# An antibody Fv against an Enterobacterales helix-turn-helix protein

Target, a helix-turn-helix domain-containing protein from Enterobacterales: MVNNRSFVERFSIKINDIRVEKNLTIEQLADLASVHRTTIGLIIRNERSPSLQMAKQITDALGIHLSEIIAQIEVEIEIDKGID

Starting Fv: VH: EVQLQQSGAELVKPGASVKLSCTASGFPLIYYFSHWVKQRPEKGLEWIGRIYPEDDDTKYDPKFQDKATITADTSSNTAYLQLSSLTSEDTAVYYCAGSYYSGMQYWGQGTTLTVSS VL: DIQMTQSPASLSASVGETVTITCRASGNIENKLAWYQQKQGKSPQLLVYNANNLEDGVPSRFSGSGSGTQYSLKINSLQPEDFGSYYCQHYLKGLSTFGGGTKLEIK

Co-folded model of the target and the binder:
């Protein structure tokens, strides 16, 4: 269970979990998102923060709205901080 | 139910090479960072390096860059540490450890390597 | 390269006492810090990750704190099973370094 992770770490985890569930390789996701394979690897490993545009391209490639991912992350952060 | 099982103790001569293994059960190694950690008798922990098996990305502590090679075989769910040009300084317990976006939450039982004439 | 300086190197305390172990990083590690416990003859076990997140199953008497270059592990109400060695570790950007360790002995 992830408790006090940053927003960007949570994003990396969520997109990677979706990618794995859909059985997409890093290269396949890169092609679908029009993002370089090396950059997808860095983002998944949480070694680079995606730009807003790149986050949009990745979530579109995964078939989910960026807004849905952001909302899930914000809810998780609120719960982990005890603000609800 | 998640386990990292390491290969057995090794006794080798100076100048030889050795390849240690670490097999995961209960999770697919391909999606985790696999680390190798050295501990000499009565010494602390030293990070050797790690691999992210899916994209074969490796990173090493500089002092192990020319000593260690980390590989993984995702089909057998196994990570490997190869040590070359062994000396008495390489005598240690070697741990494999797994992490998922944080600290090393899974540890193998350790493999004792003894380098002796 | 980021180096980790852990102190003290050894520590004796009585059951029921509160102790604090510290780690200083040579540069900002952005809360990418973990604490481990290693009992004699056993593998290390993760206690805390991301500076202050307690790993599942770790007693609540353990806590981590800090930011930037300064981090601490606090153990409230020491128990007999808490003796052993403690290590900090940074993992900034996929690289890692352990601190030198702290041997905790219970009187």
């Amino acid at each position: 269970m992830v408790n006090n992770r940053s927003f960007v770490e949570r994003f990396s985890i969520k997109i990677n979990d979706i990618r794995v569930e859909k059985n997409l390789t890093i290269e396949q996701l890169a092609d679908l998102a029009s993002v370089h394979r090396t950059t997808i690897g860095l983002i998944i490993r949480n070694e680079r923060s995606p730009s807003l545009q790149m986050a949009k391209q990745i979530t579109d490639a995964l078939g989910i709205h960026l807004s849905e991912i952001i909302a899930q992350i914000e809810v998780e952060i609120e719960i982990d901080k005890g603000i609800d | 139910e998640v386990q990292l099982q390491q290969s057995g103790a090794e006794l080798v001569k100076p100048g030889a090479s050795v390849k240690l293994s670490c097999t995961a059960s209960g999770f697919p190694l391909i999606y985790y960072f696999s680390h190798w950690v050295k501990q000499r008798p009565e010494k602390g922990l030293e990070w050797i390096g790690r691999i992210y098996p899916e994209d074969d990305d490796t990173k090493y502590d500089p002092k192990f860059q020319d000593k260690a090679t980390i590989t993984a075989d995702t089909s057998s769910n196994t990570a490997y540490l190869q040590l070359s040009s062994l000396t008495s300084e390489d005598t240690a317990v070697y741990y494999c450890a797994g992490s998922y976006y944080s600290g090393m939450q899974y540890w193998g039982q350790g493999t004792t390597l003894t380098v002796s004439s | 390269d980021i180096q980790m300086t852990q102190s003290p190197a050894s520590l004796s305390a009585s059951v029921g006492e509160t102790v604090t172990i510290t780690c200083r990083a040579s540069g900002n590690i952005e809360n990418k810090l973990a604490w481990y416990q290693q009992k004699q003859g056993k593998s290390p076990q993760l206690l805390v990750y991301n500076a202050n997140n307690l790993e599942d199953g770790v007693p609540s008497r353990f806590s981590g704190s800090g930011s930037g270059t300064q981090y601490s592990l606090k153990i409230n109400s020491l128990q007999p099973e808490d003796f052993g060695s403690y290590y900090c570790q940074h993992y900034l950007k996929g690289l890692s370094t352990f601190g030198g360790g702290t041997k905790l002995e219970i009187k």

Binder residues are marked VH or VL, and unmarked residues are the target's. Numbering is sequential along each chain, not by an antibody scheme.

The site combines helix residues, including Ile13, Asn16, Arg19, Ile26, Ile44 and Arg45, with loop residues such as Asn4, Arg5 and Glu47. CDR-H2 faces Arg19, Ile26, Arg45 and Glu47, CDR-H3 lies against Ile13, Asn16 and Ile44, and VL meets the target's N-terminal end.

All structures and binding outcomes here are computed predictions, not measurements. Each mutant is compared with the template, the best design up to that point.

## CDR-H3 and CDR-L1

VH Tyr101 to Asn makes predicted binding weaker. The tyrosine rests against Ile13, Ile44, Arg45 and Asn46 and hydrogen bonds to Asn16 and the Ile44 backbone, while its own backbone bonds to Arg5. The mutant cannot be placed reliably on the target. Asparagine can form hydrogen bonds but is probably too short and polar to cover the isoleucines, and the tyrosine stays.

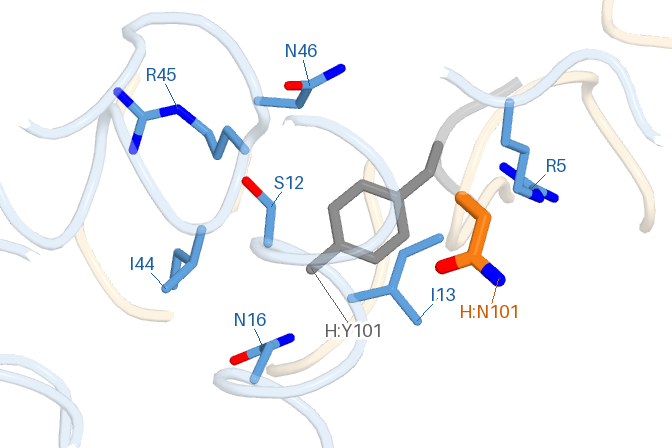
VH Tyr101 to Asn, with the old side chain in gray, the new one in orange, and target residues including Ile13, Asn16 and Ile44 in blue. The close-ups each come from a single predicted structure, whose polar contacts are dashed; some don't hold up in repeat predictions, and the text doesn't count them.

Engineered into the template, the VH Ser102 to Arg substitution loosens modelled binding. The serine only grazes Arg5, and no dependable complex emerges with arginine. A long, positive side chain beside Arg5 would plausibly bring both repulsion and crowding. The template is unchanged.

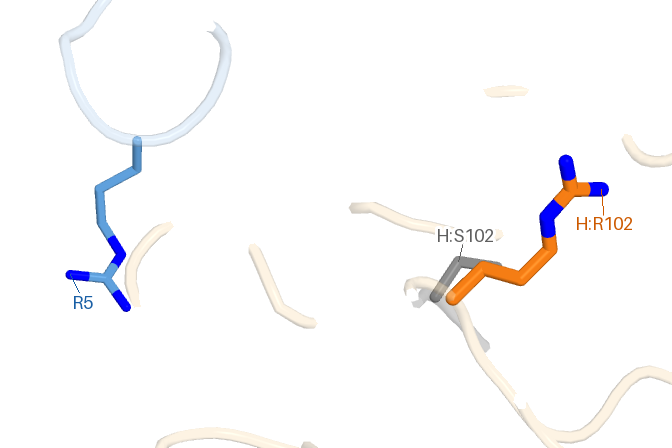
VH Ser102 to Arg, beside target Arg5.

VL Asn31 to Tyr seems to enhance predicted affinity. The asparagine has no lasting partner, whereas the larger ring reaches Asn4. Elsewhere, VH Glu54 gains a hydrogen bond to the Ile26 backbone and VL Asn52 gains one to the Val2 backbone, while packing is lost between VH Tyr101 and Arg45 and between VL Asn53 and Asn4. The benefit may come from the ring or from this wider adjustment. This mutant becomes the template.

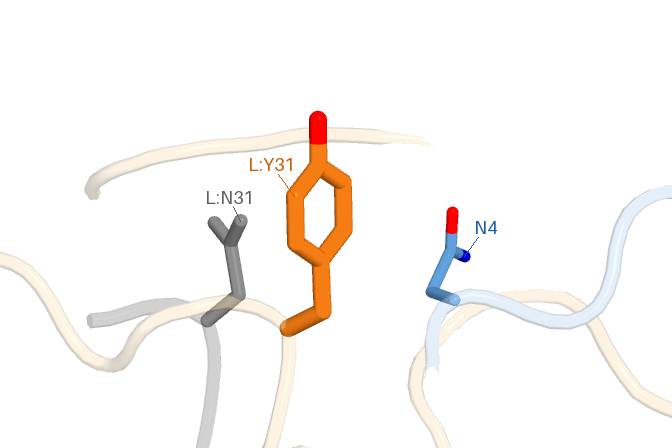
VL Asn31 to Tyr, beside target Asn4.

## CDR-H3 and CDR-H2 on the helices

Against the target, the VH Tyr101 to Arg form is predicted to perform far worse than the template. It has no trustworthy bound position to compare with the tyrosine's packing on Ile13 and Ile44. Arginine has length and hydrogen bond donors, but its charge is probably costly to bury against these hydrophobic residues. The substitution is dropped.

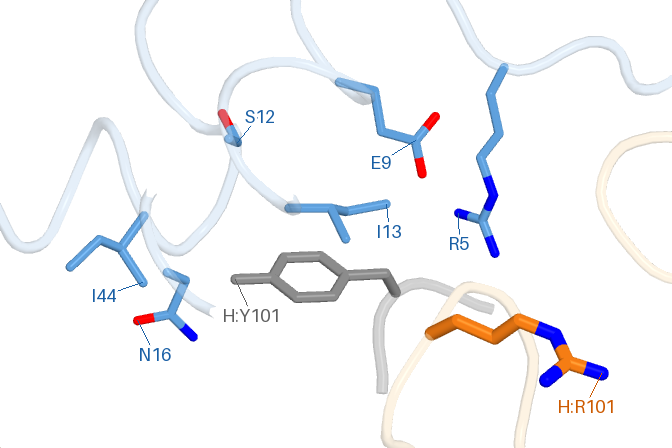
VH Tyr101 to Arg, overlaid on the template's pose near target Ile13, Asn16 and Ile44.

If VH Asp55 is changed to Asn, binding is expected to be far poorer. The aspartate lies against Ile26 and forms a salt bridge with Arg45, while the mutant's placement is uncertain. Asparagine keeps nearly the same shape without the charge, which points to the salt bridge as the important loss. The aspartate is retained.

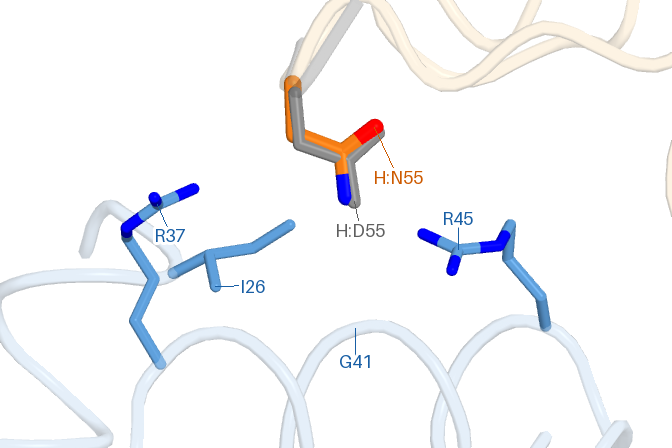
VH Asp55 to Asn, overlaid on the template's pose near target Ile26 and Arg45.

VH Tyr101 to Met, applied to this binder, yields a looser predicted binder. Methionine touches Ile13 and Asn16 but gives up the packing on Ile44 and the tyrosine's hydrogen bonds. VH Ser102 also loses a hydrogen bond it makes to Arg5 in the template, although VL Asn50 gains one to Glu9. A flexible hydrophobic chain apparently does only part of the job of a ring bearing a hydroxyl, and it is not adopted.

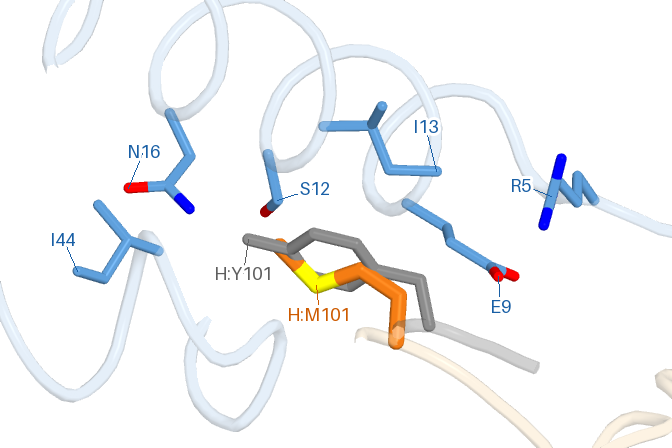
VH Tyr101 to Met, among target Ile13, Asn16 and Ile44.

## CDR-H2 around Arg19, Ile26 and Arg45

VH Glu54 to Asn makes computed binding much weaker. The glutamate forms a salt bridge with Arg19, leans on Ile26 and hydrogen bonds to that residue's backbone. With asparagine, the Fv finds no convincing position. The substitution both removes the charge and shortens the side chain, so this mutant alone cannot separate the two effects. The template stands.

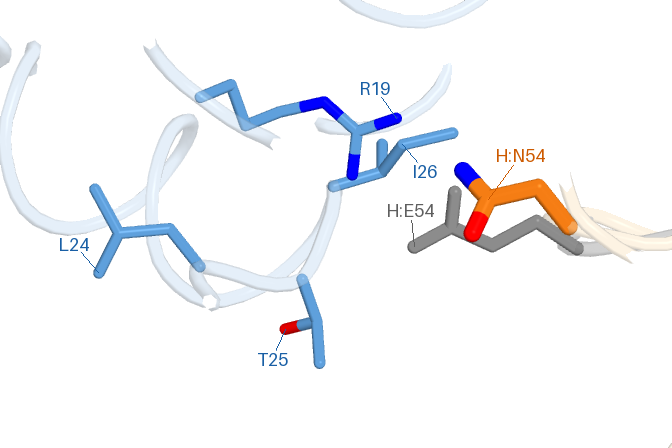
VH Glu54 to Asn, overlaid on the template's pose near target Arg19 and Ile26.

Engineered into the template, the VH Glu54 to Asp substitution greatly tightens predicted binding. Aspartate keeps the Arg19 salt bridge and the contacts with Ile26, and adds packing against Thr25. Nearby, VH Tyr31 now meets Arg19 and hydrogen bonds to the Leu24 backbone, and VH Tyr52 reaches Ile26.

The shorter acid may draw the neighbouring loops closer to the target. Since the similarly sized asparagine fares so badly, charge appears to be required here, with length tuning the fit. This mutant is the new template.

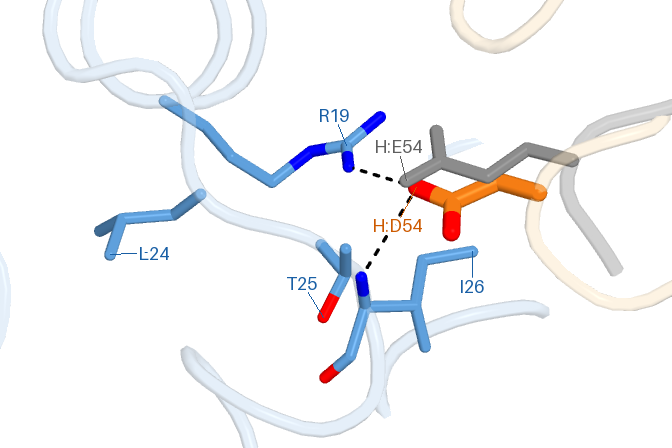
VH Glu54 to Asp, with target Arg19, Leu24, Thr25 and Ile26.

VH Tyr52 to Arg seems to diminish modelled affinity sharply. The tyrosine hydrogen bonds to Arg19 and sits against Ile26, Ile44 and Arg45. The mutant gives no reliable complex, plausibly because it removes the ring and puts a positive charge near two target arginines. It is set aside.

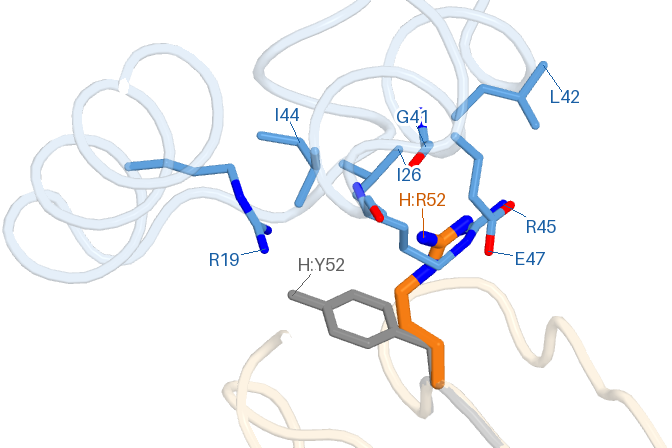
VH Tyr52 to Arg, overlaid on the template's pose near target Arg19, Ile26, Ile44 and Arg45.

Against the target, the VH Tyr52 to Trp form performs worse than the template in the prediction. Tryptophan still covers Ile26, Ile44 and Arg45, but the hydrogen bond to Arg19 disappears. The setback is milder than with arginine, suggesting that aromatic packing supplies part of this position's value and the hydroxyl adds to it. Tyrosine remains.

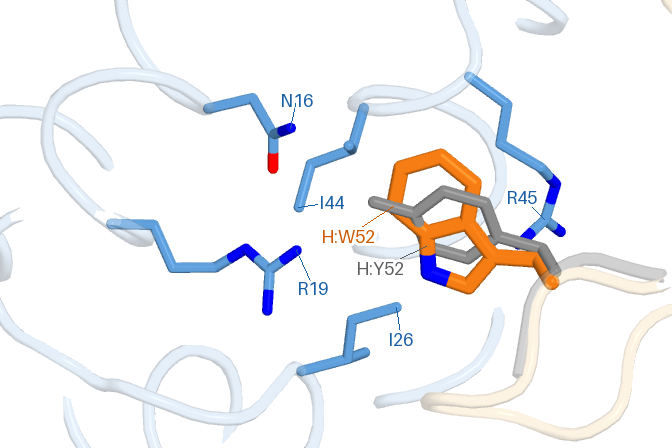
VH Tyr52 to Trp, with target Arg19, Ile26, Ile44 and Arg45.

If VH Asp54 is changed to Tyr, binding is predicted to be far poorer. The aspartate pairs with Arg19 and fits against Thr25 and Ile26, whereas the mutant has no well-defined binding mode. A bulky neutral ring cannot replace the salt bridge and probably crowds this spot. The template keeps the acid.

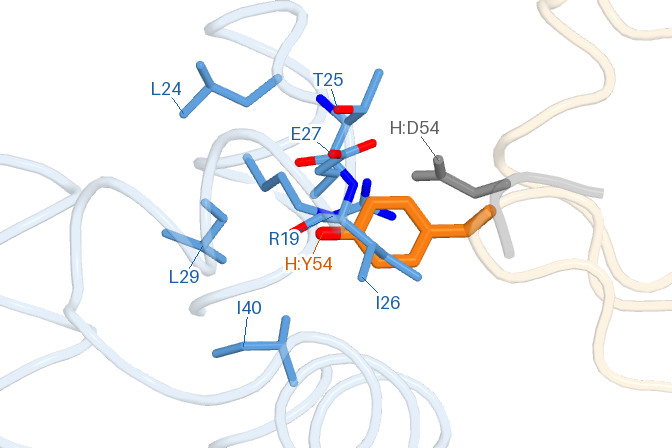
VH Asp54 to Tyr, overlaid on the template's pose near target Arg19, Thr25 and Ile26.

VH Asp55 to Trp yields a much looser binder in the modelling and is not kept. A large ring might in principle extend the aspartate's contact with Ile26, but no credible complex results. Like asparagine, tryptophan lacks the charge that pairs with Arg45, which is the simplest explanation for both outcomes. Its bulk may be a further burden.

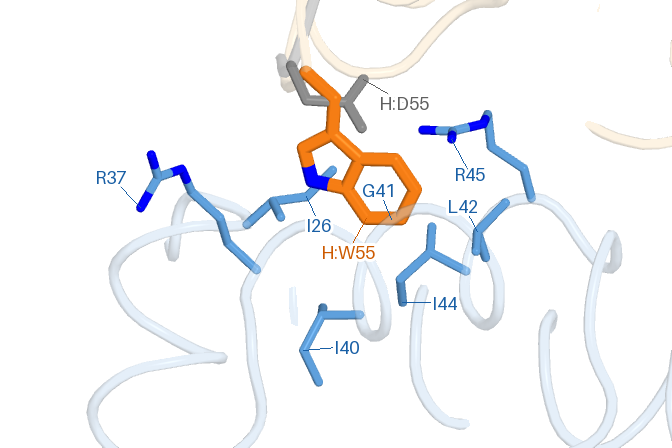
VH Asp55 to Trp, overlaid on the template's pose near target Ile26, Gly41 and Arg45.

VH Asp57 to Ala makes predicted binding essentially no different. Alanine still touches Arg45, losing the aspartate's salt bridge to it but also removing a negative charge close to Glu47. These effects may cancel, so a salt bridge is best judged together with the charges around it. With no clear gain, the aspartate stays.

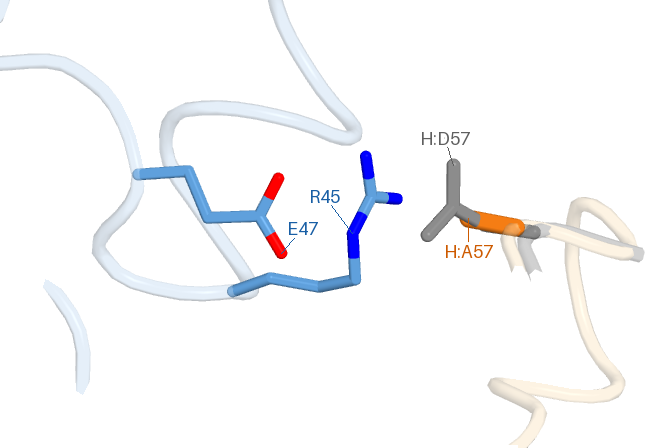
VH Asp57 to Ala, with target Arg45 and Glu47.

## Loops facing the target's N-terminus

Introduced into the template, VL Ala51 to Thr roughly preserves computed binding. Neither side chain holds a consistent contact with the target, so the added hydroxyl and methyl groups presumably have nothing to engage. Alanine is retained.

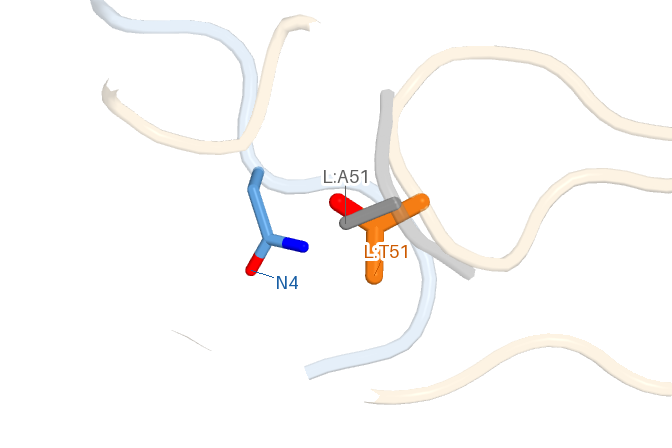
VL Ala51 to Thr, shown with target Asn4.

VH Ser102 to Asp seems to enhance affinity in the prediction. The serine's hydrogen bond to Arg5 becomes a salt bridge, which apparently outweighs having Glu9 close to the new negative charge. Next door, VH Tyr101 loses its backbone hydrogen bond to Arg5 and gains a bond to the Ser12 backbone. Together with the poorer result for arginine, this suggests that the position rewards a charge complementary to Arg5. The mutant becomes the template.

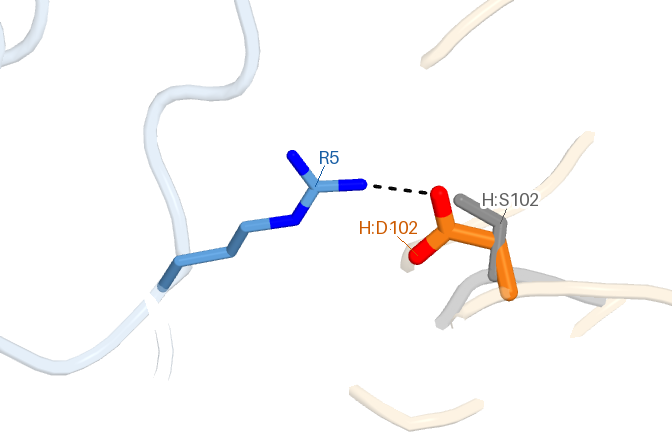
VH Ser102 to Asp, beside target Arg5.

Against the target, the VL Tyr31 to Asn form is predicted to perform on a par with the template. This reversion trades the ring's packing on Asn4 for a glancing touch. The contacts do not explain why tyrosine helps earlier yet seems dispensable now, though the VH substitutions made since may lessen its importance. The template keeps tyrosine.

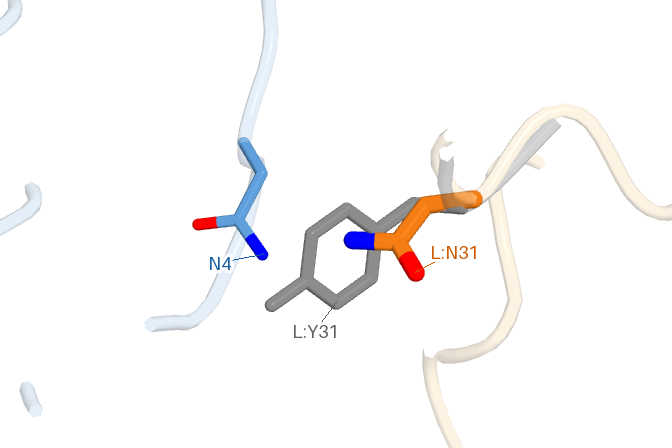
VL Tyr31 to Asn, beside target Asn4.

## The whole interface

The best design carries VH Glu54 to Asp, VH Ser102 to Asp and VL Asn31 to Tyr. Its interface is modelled with confidence, and it is predicted to bind far better than the starting Fv.

Final Fv: VH: EVQLQQSGAELVKPGASVKLSCTASGFPLIYYFSHWVKQRPEKGLEWIGRIYPDDDDTKYDPKFQDKATITADTSSNTAYLQLSSLTSEDTAVYYCAGSYYDGMQYWGQGTTLTVSS VL: DIQMTQSPASLSASVGETVTITCRASGNIEYKLAWYQQKQGKSPQLLVYNANNLEDGVPSRFSGSGSGTQYSLKINSLQPEDFGSYYCQHYLKGLSTFGGGTKLEIK

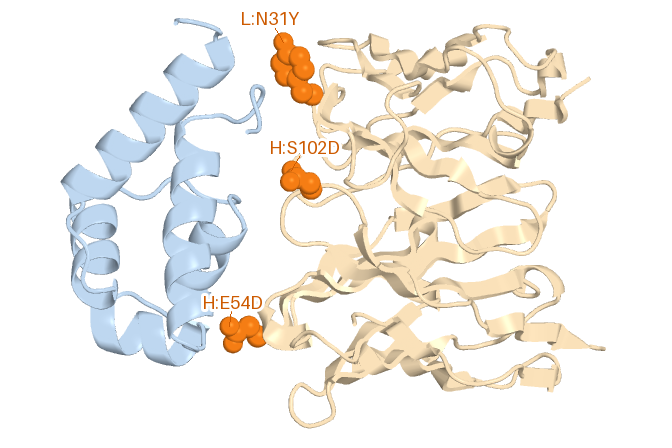
The final complex, with the target in pale blue, the binder in pale orange and the side chains that differ from the start as orange spheres.

The predictions favor short acids facing the target's arginines: VH Asp54 at Arg19, VH Asp55 at Arg45 and VH Asp102 at Arg5. They also favor tyrosines where isoleucines lie beside hydrogen bond partners, with VH Tyr52 at Ile26 and Arg19, and VH Tyr101 at Ile13, Ile44 and Asn16. VH 57, VL 51 and, in the final background, VL 31 each tolerate the one alternative tried.

The changes to avoid are neutral replacements for the acids at VH 54 and 55, arginine at VH 52, 101 or 102, and substitutes for VH Tyr52 or VH Tyr101 that offer packing without the hydrogen bonds.